# Fitting a nanobody to an Actinomycetes oxidoreductase

This site on an Actinomycetes oxidoreductase mixes charged side chains, exposed backbone and hydrophobic patches. A binder must cover the greasy surfaces while replacing the hydrogen bonds that polar groups give up when water leaves. All structures here are modelled, so read every effect on binding as a prediction rather than a measurement.

Target sequence: MTAVDSHAEPKLRWRVARVVHSKPETGSAQTIGLAVPGWGGHLSGQHIDLKLTAEDGYSAQRSYSLSRPADGERIELTVQRIDDGEVSPYLTGLVAGDEIELRGPIGGWFAWRPDEDVRVLLVGGGSGIVPLMAMLRQRVVVGSADFRLVYSVRSPDDVYYAQELERLERECDWLQIALVYTRVAAPQTIRPAGRVRPADLAPKEWVPADGGHVYVCGPTGFVESVTATLIEQGHQPSAIRTERFGPSNERRNDKS

Starting nanobody: EVQLVESGGGLVQPGGSLRLSCAASGFILGNSMMGWFRQAPGQEREFVAAIDAATGYIDYSDSAEGRFTISRDNAKNTVYLQMNSLKPEDTGVYFCARRNHEQGGGYWDVWGQGTQVTVSS

Here is the predicted structure of the unmutated complex.
Amino acid sequence: MTAVDSHAEPKLRWRVARVVHSKPETGSAQTIGLAVPGWGGHLSGQHIDLKLTAEDGYSAQRSYSLSRPADGERIELTVQRIDDGEVSPYLTGLVAGDEIELRGPIGGWFAWRPDEDVRVLLVGGGSGIVPLMAMLRQRVVVGSADFRLVYSVRSPDDVYYAQELERLERECDWLQIALVYTRVAAPQTIRPAGRVRPADLAPKEWVPADGGHVYVCGPTGFVESVTATLIEQGHQPSAIRTERFGPSNERRNDKS
Amino acid sequence: EVQLVESGGGLVQPGGSLRLSCAASGFILGNSMMGWFRQAPGQEREFVAAIDAATGYIDYSDSAEGRFTISRDNAKNTVYLQMNSLKPEDTGVYFCARRNHEQGGGYWDVWGQGTQVTVSS
Repeated sequence: MTAVDSHAEPKLRWRVARVVHSKPETGSAQTIGLAVPGWGGHLSGQHIDLKLTAEDGYSAQRSYSLSRPADGERIELTVQRIDDGEVSPYLTGLVAGDEIELRGPIGGWFAWRPDEDVRVLLVGGGSGIVPLMAMLRQRVVVGSADFRLVYSVRSPDDVYYAQELERLERECDWLQIALVYTRVAAPQTIRPAGRVRPADLAPKEWVPADGGHVYVCGPTGFVESVTATLIEQGHQPSAIRTERFGPSNERRNDKS
Repeated sequence: EVQLVESGGGLVQPGGSLRLSCAASGFILGNSMMGWFRQAPGQEREFVAAIDAATGYIDYSDSAEGRFTISRDNAKNTVYLQMNSLKPEDTGVYFCARRNHEQGGGYWDVWGQGTQVTVSS
């Protein structure tokens, strides 16, 4: 047919992926590499849906951010184990050779494009670091923007990618990292434990209107609080991209 | 706050067409997977169509594919459902919903009030 077939948009189809490795990230989180035949790539910041089907036919679906840029047909997730969860206990127990169903990529608004920005501010809460890490990893390979990461986490033991983040900050002049510990500060840290404050988000040299975007990812309350602070500090709402988790107690949104 | 408002429902003859709209406020549409569901009297709510507003990737139920088209206009923060070749069994209340992207989650967490579609036989 002709080139005018705009109705041939890509369908969000389930595919079988194979686990190629799984490794501890923290005491309660696993980073999982997957081979996905036919994967066509993704933007850093995107996510996938994952489906598990039990032998009795029951299935559960969950969304997970991609933790790094596409590497051919390989993708990577980092999964926090939730002991009473339907999916994460199974995922964190997977081994190489196991298969799962997934679909994606999803969520292009929350995606960094290397040539768009002079400065990029990343603000992550807890597991919200995962899509931001994909952006950092992409910047290592391509682009010229300066990055600042504000990473809010309960304690040093909960930091994802800790060795890699430390190495990147040491080696990369374009990267600043501010770890914000909410419960237990690291030894020798001058900043006392506490939630993210306005001073954490906008050091004077980070002028919000100079052609840069802000990416905020984490629990809903974290994202809402940080976004409100950024707007009060002068960031344009159109420059702030967010990804958040909502409440799950809706009767119409029945999962069982 | 966060709100979805459906419009465009009505009474139509079999074989007719309707275009439903869902205006979103309080969030950026392009950050979400959006969907349409429907519910006939005495029946469970059923999935009709979904779109990832950022990428344009689409999923349809079997009953919708080929007859219905989901689309979005991110500048207007609105998602649409074009319904063609309507049948009496398409009668019901049509709901717009937002899918919440959670690390380890993924629920339809915001719902509109619904708009009635009636296909008279």

Numbering is sequential along each chain, without an antibody scheme. Each candidate is made from the parent, the best design so far, and compared with it.

## CDR2 and the CDR3 glycines

Candidate 1 is I58T. Binder Ile58, in CDR2, forms backbone hydrogen bonds with target Pro10 and Leu12. Does the mutation strengthen or weaken the complex?

Prediction: It strengthens it, and I58T is carried forward. Threonine keeps those bonds and adds one to the target's Pro10 backbone. Its hydroxyl probably suits this exposed main chain, although some contacts elsewhere lapse.

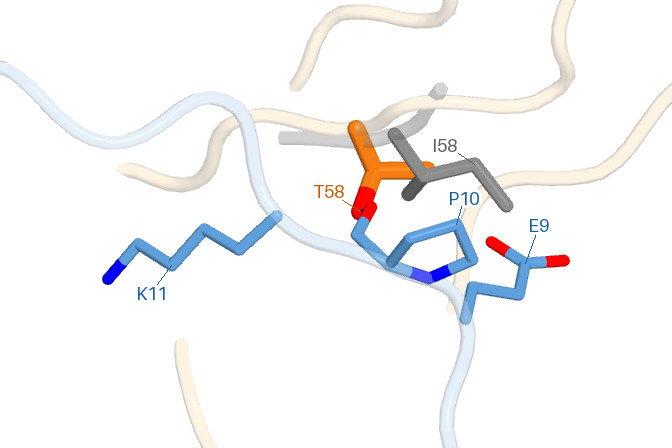
I58T beside target Glu9, Pro10 and Lys11, with the old side chain gray, the new one orange and the target blue. Only one of the repeated predictions is pictured each time, with dashes for its possible hydrogen bonds; the text goes by what most predictions agree on, which may be fewer bonds.

Candidate 2 is Y57R+G104R. Binder Tyr57 rests against target Pro10 and Leu12, while Gly104 in CDR3 bonds backbone to backbone with target Ser63. Should you prioritize making it?

Prediction: No, binding falls sharply. No reliable bound arrangement emerges. Arginine may be too bulky to replace the glycine, but the pair does not separate the two effects.

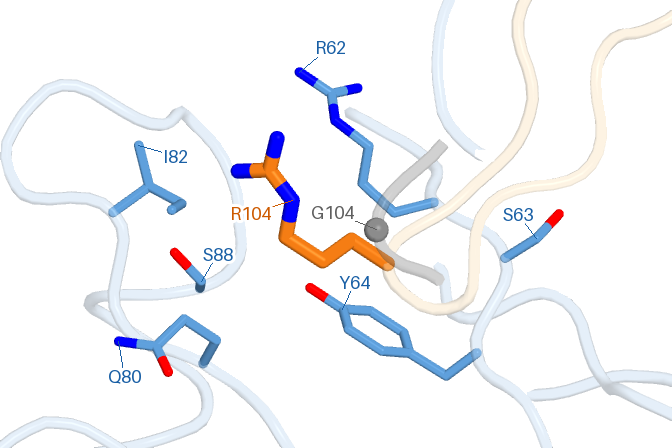
G104R laid onto the parent's pose, near target Arg62, Ser63 and Tyr64.

Candidate 3, G104L, changes only that backbone partner of target Ser63. How does it affect the bound state?

Prediction: The bound state is greatly destabilised. Again the binder cannot be placed with confidence. Since both charged and hydrophobic replacements accompany large losses, position 104 probably needs glycine's small size or flexibility.

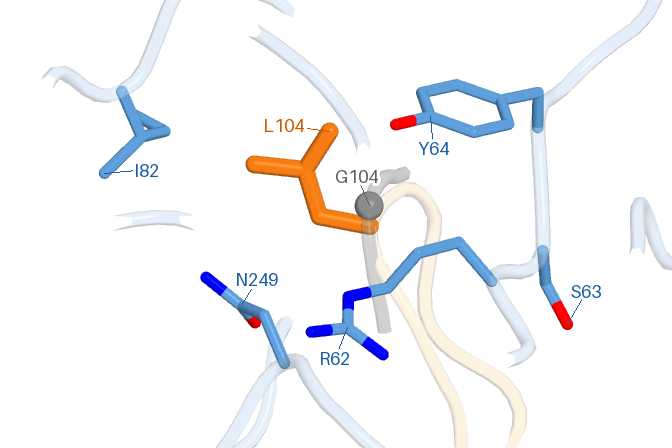
G104L near target Arg62, Ser63, Tyr64 and Ile82.

Candidate 4 is G56L+G106K. These binder glycines only graze target Pro10 and Ser63, respectively. True or false: it binds less tightly than the parent?

Prediction: True. The leucine reaches target Glu9 and the lysine meets target Gln61, so added contact does not explain the decline. Losing either glycine may strain its loop.

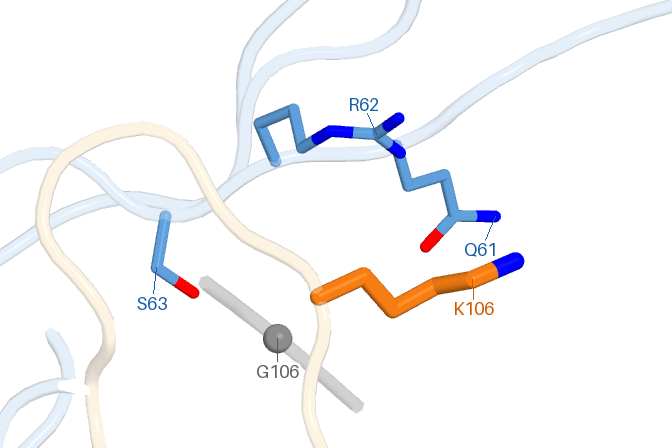
G106K beside target Gln61, Arg62 and Ser63.

## Around target Leu12 and Ile106

Candidate 5 is M33L, in CDR1, where methionine lies against target Ile106. You need a binder at least as good as the parent: does this clear the bar?

Prediction: Yes, it surpasses the parent, and M33L is kept. Leucine settles against target Leu12, while binder Arg99 trades a hydrogen bond with target Ser63 for one with Gln61. A less flexible hydrophobic side chain may fit this patch at lower entropic cost.

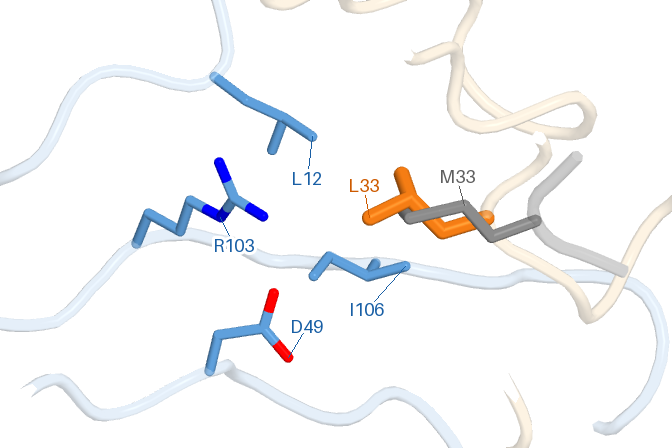
M33L among target Leu12, Asp49, Arg103 and Ile106.

Candidate 6 is L29F+Y57G. Binder Leu29, in CDR1, has no lasting target contact, while binder Tyr57 covers target Pro10, Lys11 and Leu12. Is the complex strengthened or weakened?

Prediction: It is strengthened, and both mutations join the parent. Phenylalanine just brushes target Trp109, and glycine gives up most of the tyrosine's contact. Binder Leu33 leaves target Leu12, and binder His101 gains target Ser63 and Tyr64 while losing its hydrogen bond to Glu243. The benefit may come from the loops resettling, and neither mutation can be credited alone.

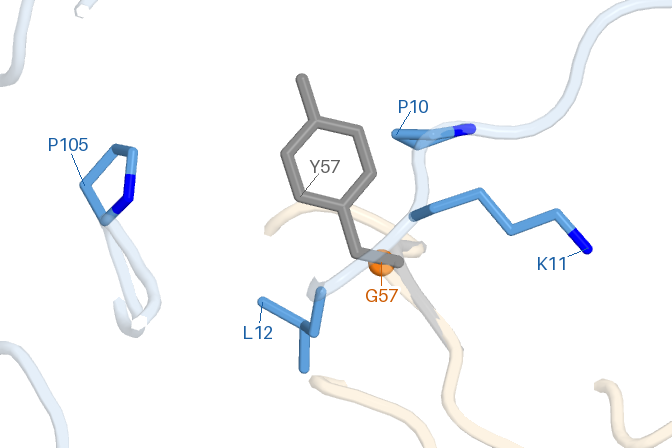
Y57G beside target Pro10, Lys11, Leu12 and Pro105.

## CDR3 and the target's strands

Candidate 7 is G106R+Y107A. Binder Gly106 skims target Ser63; binder Tyr107 hydrogen-bonds to target Arg62 and leans on Arg252 and Asn253. Does it deserve priority?

Prediction: No, binding falls. The new arginine forms a salt bridge with target Glu86 but sits near the positive Arg62, and alanine holds no steady contact. Repulsion, the missing tyrosine or both may outweigh the bridge.

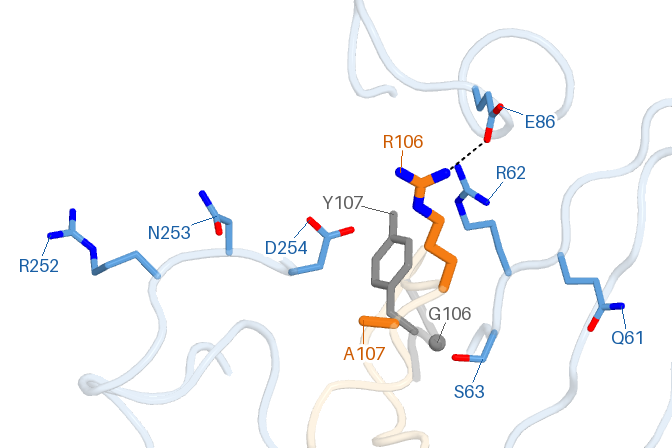
G106R+Y107A with target Arg62, Glu86, Arg252 and Asn253.

Candidate 8 is Q103I. Binder Gln103 nestles among target Tyr64, Ser65, Ser127, Val130 and Phe245, hydrogen-bonding to the Ser65 side chain and the backbones of Ser65 and Thr78. What happens to the bound state?

Prediction: It is strongly destabilised. The binder shifts, bringing isoleucine against target His47 and Glu243, with new backbone bonds to Arg244 and Gly246. The original pocket probably needs glutamine's amide to satisfy its polar groups.

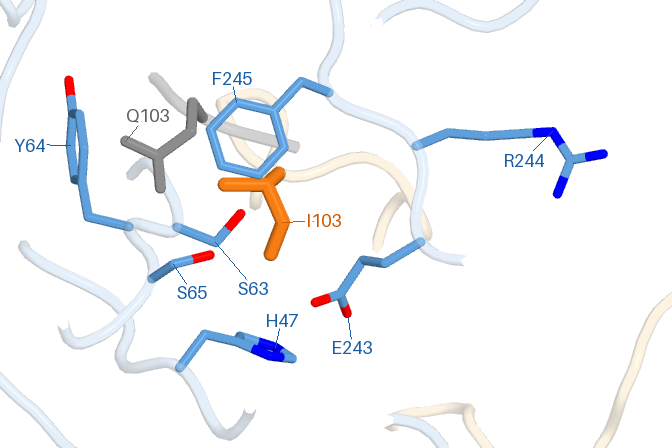
Q103I among target His47, Tyr64, Glu243 and Phe245.

Candidate 9 is W108Q. Binder Trp108 makes only glancing contact with target Arg252 and Asn253. True or false: the variant binds less tightly?

Prediction: True, by a wide margin. Glutamine finds no stable partner, and binder His101 and Glu102 lose hydrogen bonds to target Ser63. The tryptophan's own contacts hardly explain this; its ring may brace CDR3.

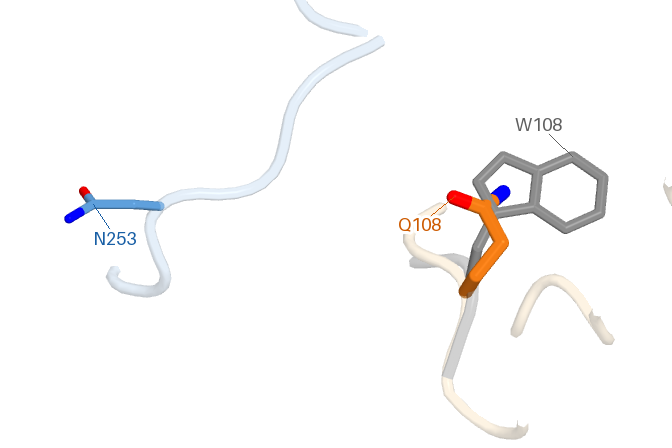
W108Q near target Asn253.

Candidate 10 is H101P+Q103G. Binder His101 touches target His47, Tyr64, Glu243 and Phe245 and hydrogen-bonds to Ser63 and Ser65, while binder Gln103 fills the adjoining pocket. Does it at least match the parent?

Prediction: No, it falls far short. Proline retains only target His47 and Glu243, and glycine scarcely reaches the pocket. Removing both polar side chains probably dismantles the network around target Ser65.

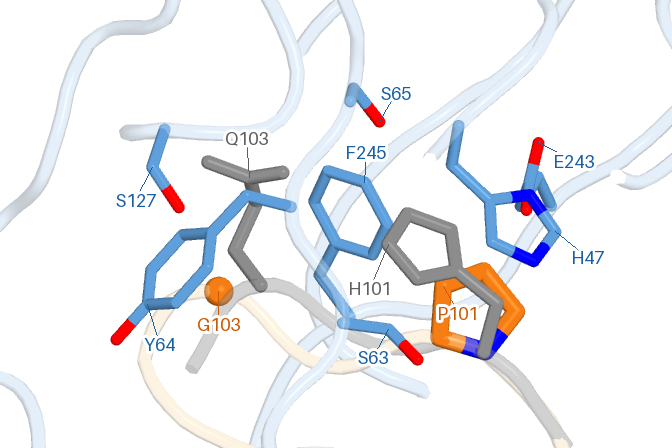
H101P+Q103G with target His47, Tyr64, Ser65 and Glu243.

Candidate 11, H101L, replaces just the histidine that bonds to target Ser63 and Ser65. Does it strengthen or weaken the complex?

Prediction: It weakens it greatly. Leucine contacts target His47 and Ile106 instead of the serines. Similar bulk apparently cannot stand in for a hydrogen-bonding ring.

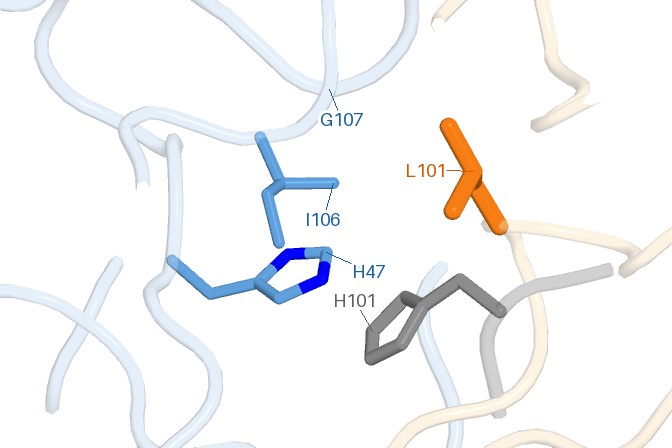
H101L near target His47, Ile106 and Gly107, with the parent laid onto the new pose.

Candidate 12, H101L+Y107D, replaces the same histidine and the tyrosine that contacts target Arg62, Arg252 and Asn253. Should it move up your list?

Prediction: No, binding drops steeply. Leucine touches only target His47, and aspartate forms no lasting contact despite the nearby arginines. H101L is already damaging alone, so the aspartate's share is unclear.

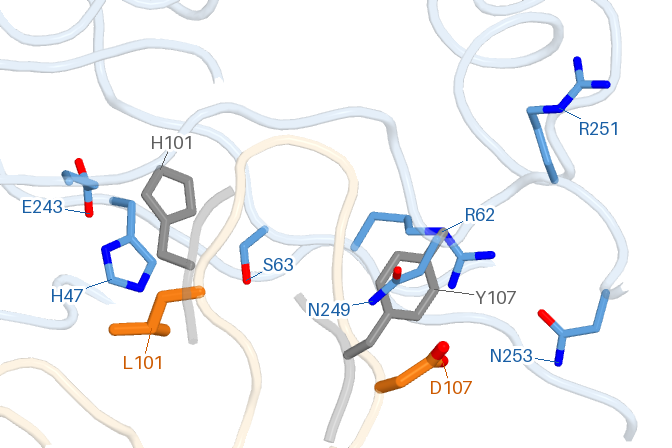
H101L+Y107D with target His47, Arg62, Ser63 and Asn253.

## The target loop from Ile106 to Phe110

Candidate 13 is N31L. Asn31, in CDR1, hydrogen-bonds to target Glu243 and the backbone of Gly108, Trp109 and Phe110, and rests against both aromatic residues. How would you characterise the impact on the bound state?

Prediction: It is severely destabilised. The model settles on no dependable complex, plausibly because leucine offers this backbone no hydrogen-bonding side chain.

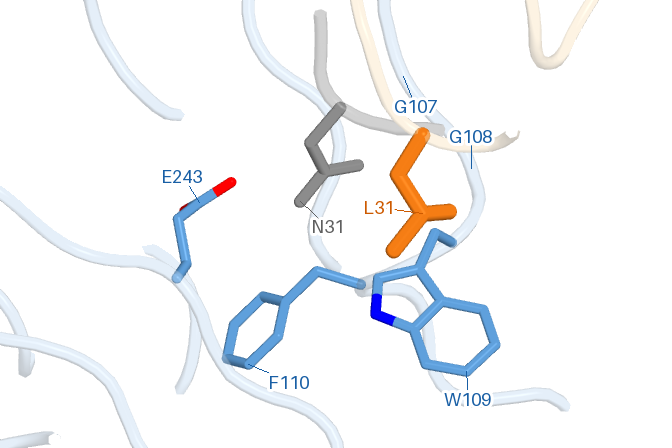
N31L laid onto the parent's pose, beside target Gly108, Trp109, Phe110 and Glu243.

Candidate 14 is D52F+Y107E. Asp52, in CDR2, touches target Ile106 and bonds to the target's Gly107 backbone; binder Tyr107 engages target Arg62, Arg252 and Asn253. True or false: binding is looser than the parent's?

Prediction: True, far looser. No trustworthy binding geometry appears. Phenylalanine may crowd the target loop while removing a hydrogen bond, though losing the tyrosine could also contribute.

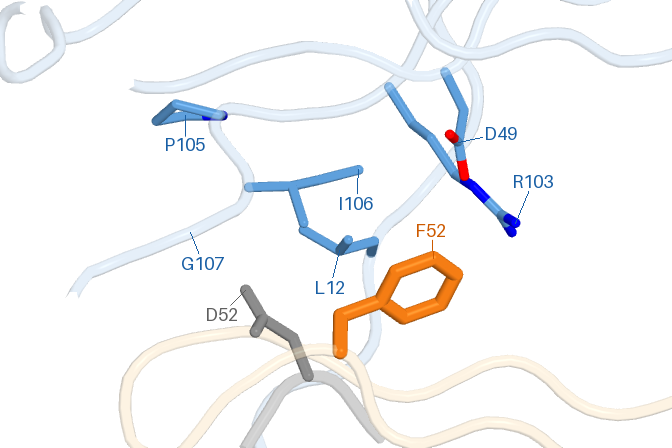
D52F near target Arg103, Pro105, Ile106 and Gly107.

Candidate 15 is G30Y. Gly30, in CDR1, shares a backbone hydrogen bond with target Gly108. Does the variant meet the parent's standard?

Prediction: No, it falls short. Tyrosine lies against target Gly108 and Trp109, but the backbone bond disappears. The ring probably prevents the close approach that glycine allows.

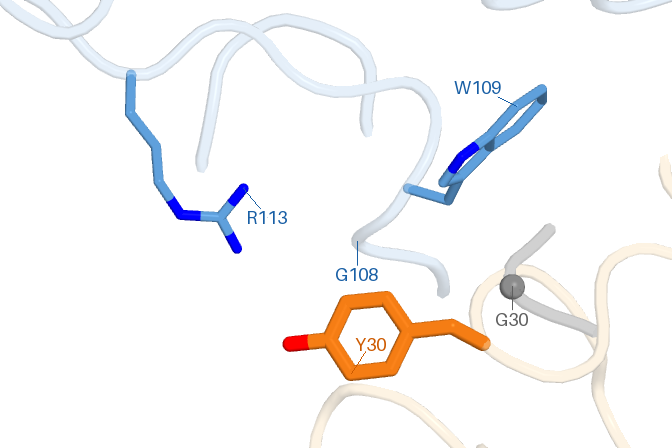
G30Y beside target Gly108, Trp109 and Arg113.

## Around target Ser63

Candidate 16 is G105E. Gly105, in CDR3, pairs its backbone with that of target Ser63. Does the complex become stronger or weaker?

Prediction: Much weaker. Glutamate keeps the pairing and reaches target Gly246, but binder Gly30, Thr58 and His101 lose hydrogen bonds. Making room for a side chain here may disturb the wider interface.

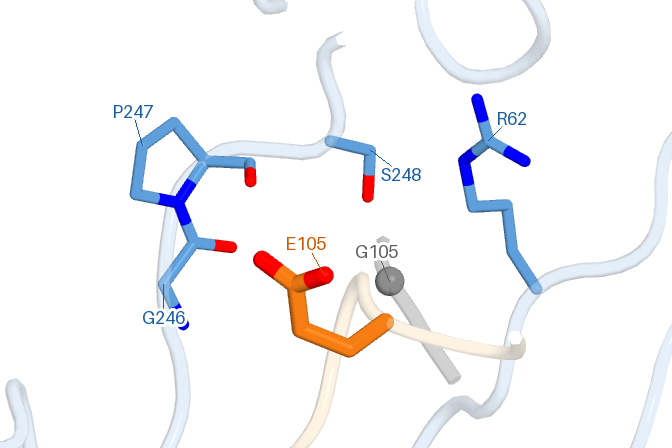
G105E near target Arg62, Gly246, Pro247 and Ser248.

Candidate 17 is H101Q, at the histidine that sits among target Ser63, Tyr64, Ser65 and Phe245. Is it one to prioritize?

Prediction: No, binding falls heavily. Glutamine hydrogen-bonds to target His47 and Glu243 but leaves the serines and aromatic residues. Together with the leucine and proline variants, this suggests that histidine's shape and polarity both matter.

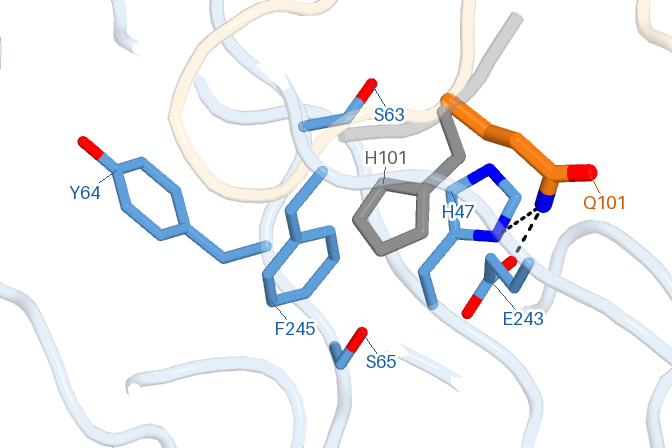
H101Q among target His47, Ser63, Ser65 and Glu243.

## What this target wants

The best design is candidate 6, which carries L29F+M33L+Y57G+I58T and is predicted to bind far better than the start.

Its sequence: EVQLVESGGGLVQPGGSLRLSCAASGFIFGNSLMGWFRQAPGQEREFVAAIDAATGGTDYSDSAEGRFTISRDNAKNTVYLQMNSLKPEDTGVYFCARRNHEQGGGYWDVWGQGTQVTVSS

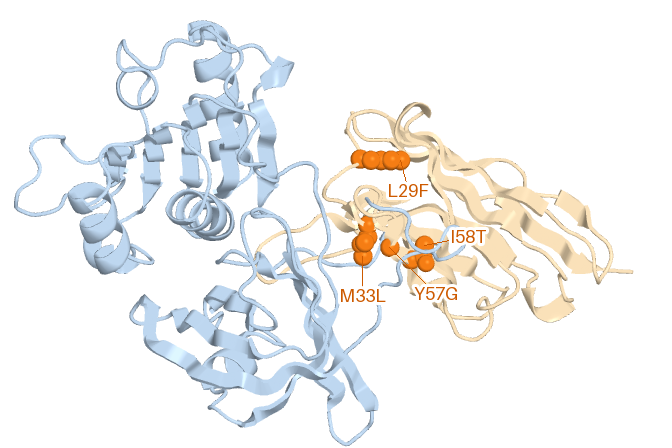
The whole final complex, with the target pale blue, the binder pale orange and side chains that differ from the start as orange spheres.

The predictions favor a polar, closely fitted CDR3. Binder His101 and Gln103 supply a ring and an amide around target Ser65, while binder Gly104 and Gly105 bring their backbone against target Ser63. Binder Trp108 appears to support the loop, and Tyr107 beside it seems worth keeping, although it is never changed alone.

Along the target's Ile106 to Phe110 loop, the models favor binder Gly30, Asn31 and probably Asp52, small residues that bond to exposed backbone. They also prefer hydrophobic leucine at binder position 33, threonine's hydroxyl at 58, and Phe29 with Gly57 as a pair. Salt bridges from binder Asp59, Glu65 and Arg99 to target Arg103, Lys11 and Asp49, respectively, remain untested.

To preserve predicted binding, avoid adding bulk at the interface glycines or replacing hydrogen-bonding side chains with hydrophobic ones, and do not assume that a residue with little target contact is free to change.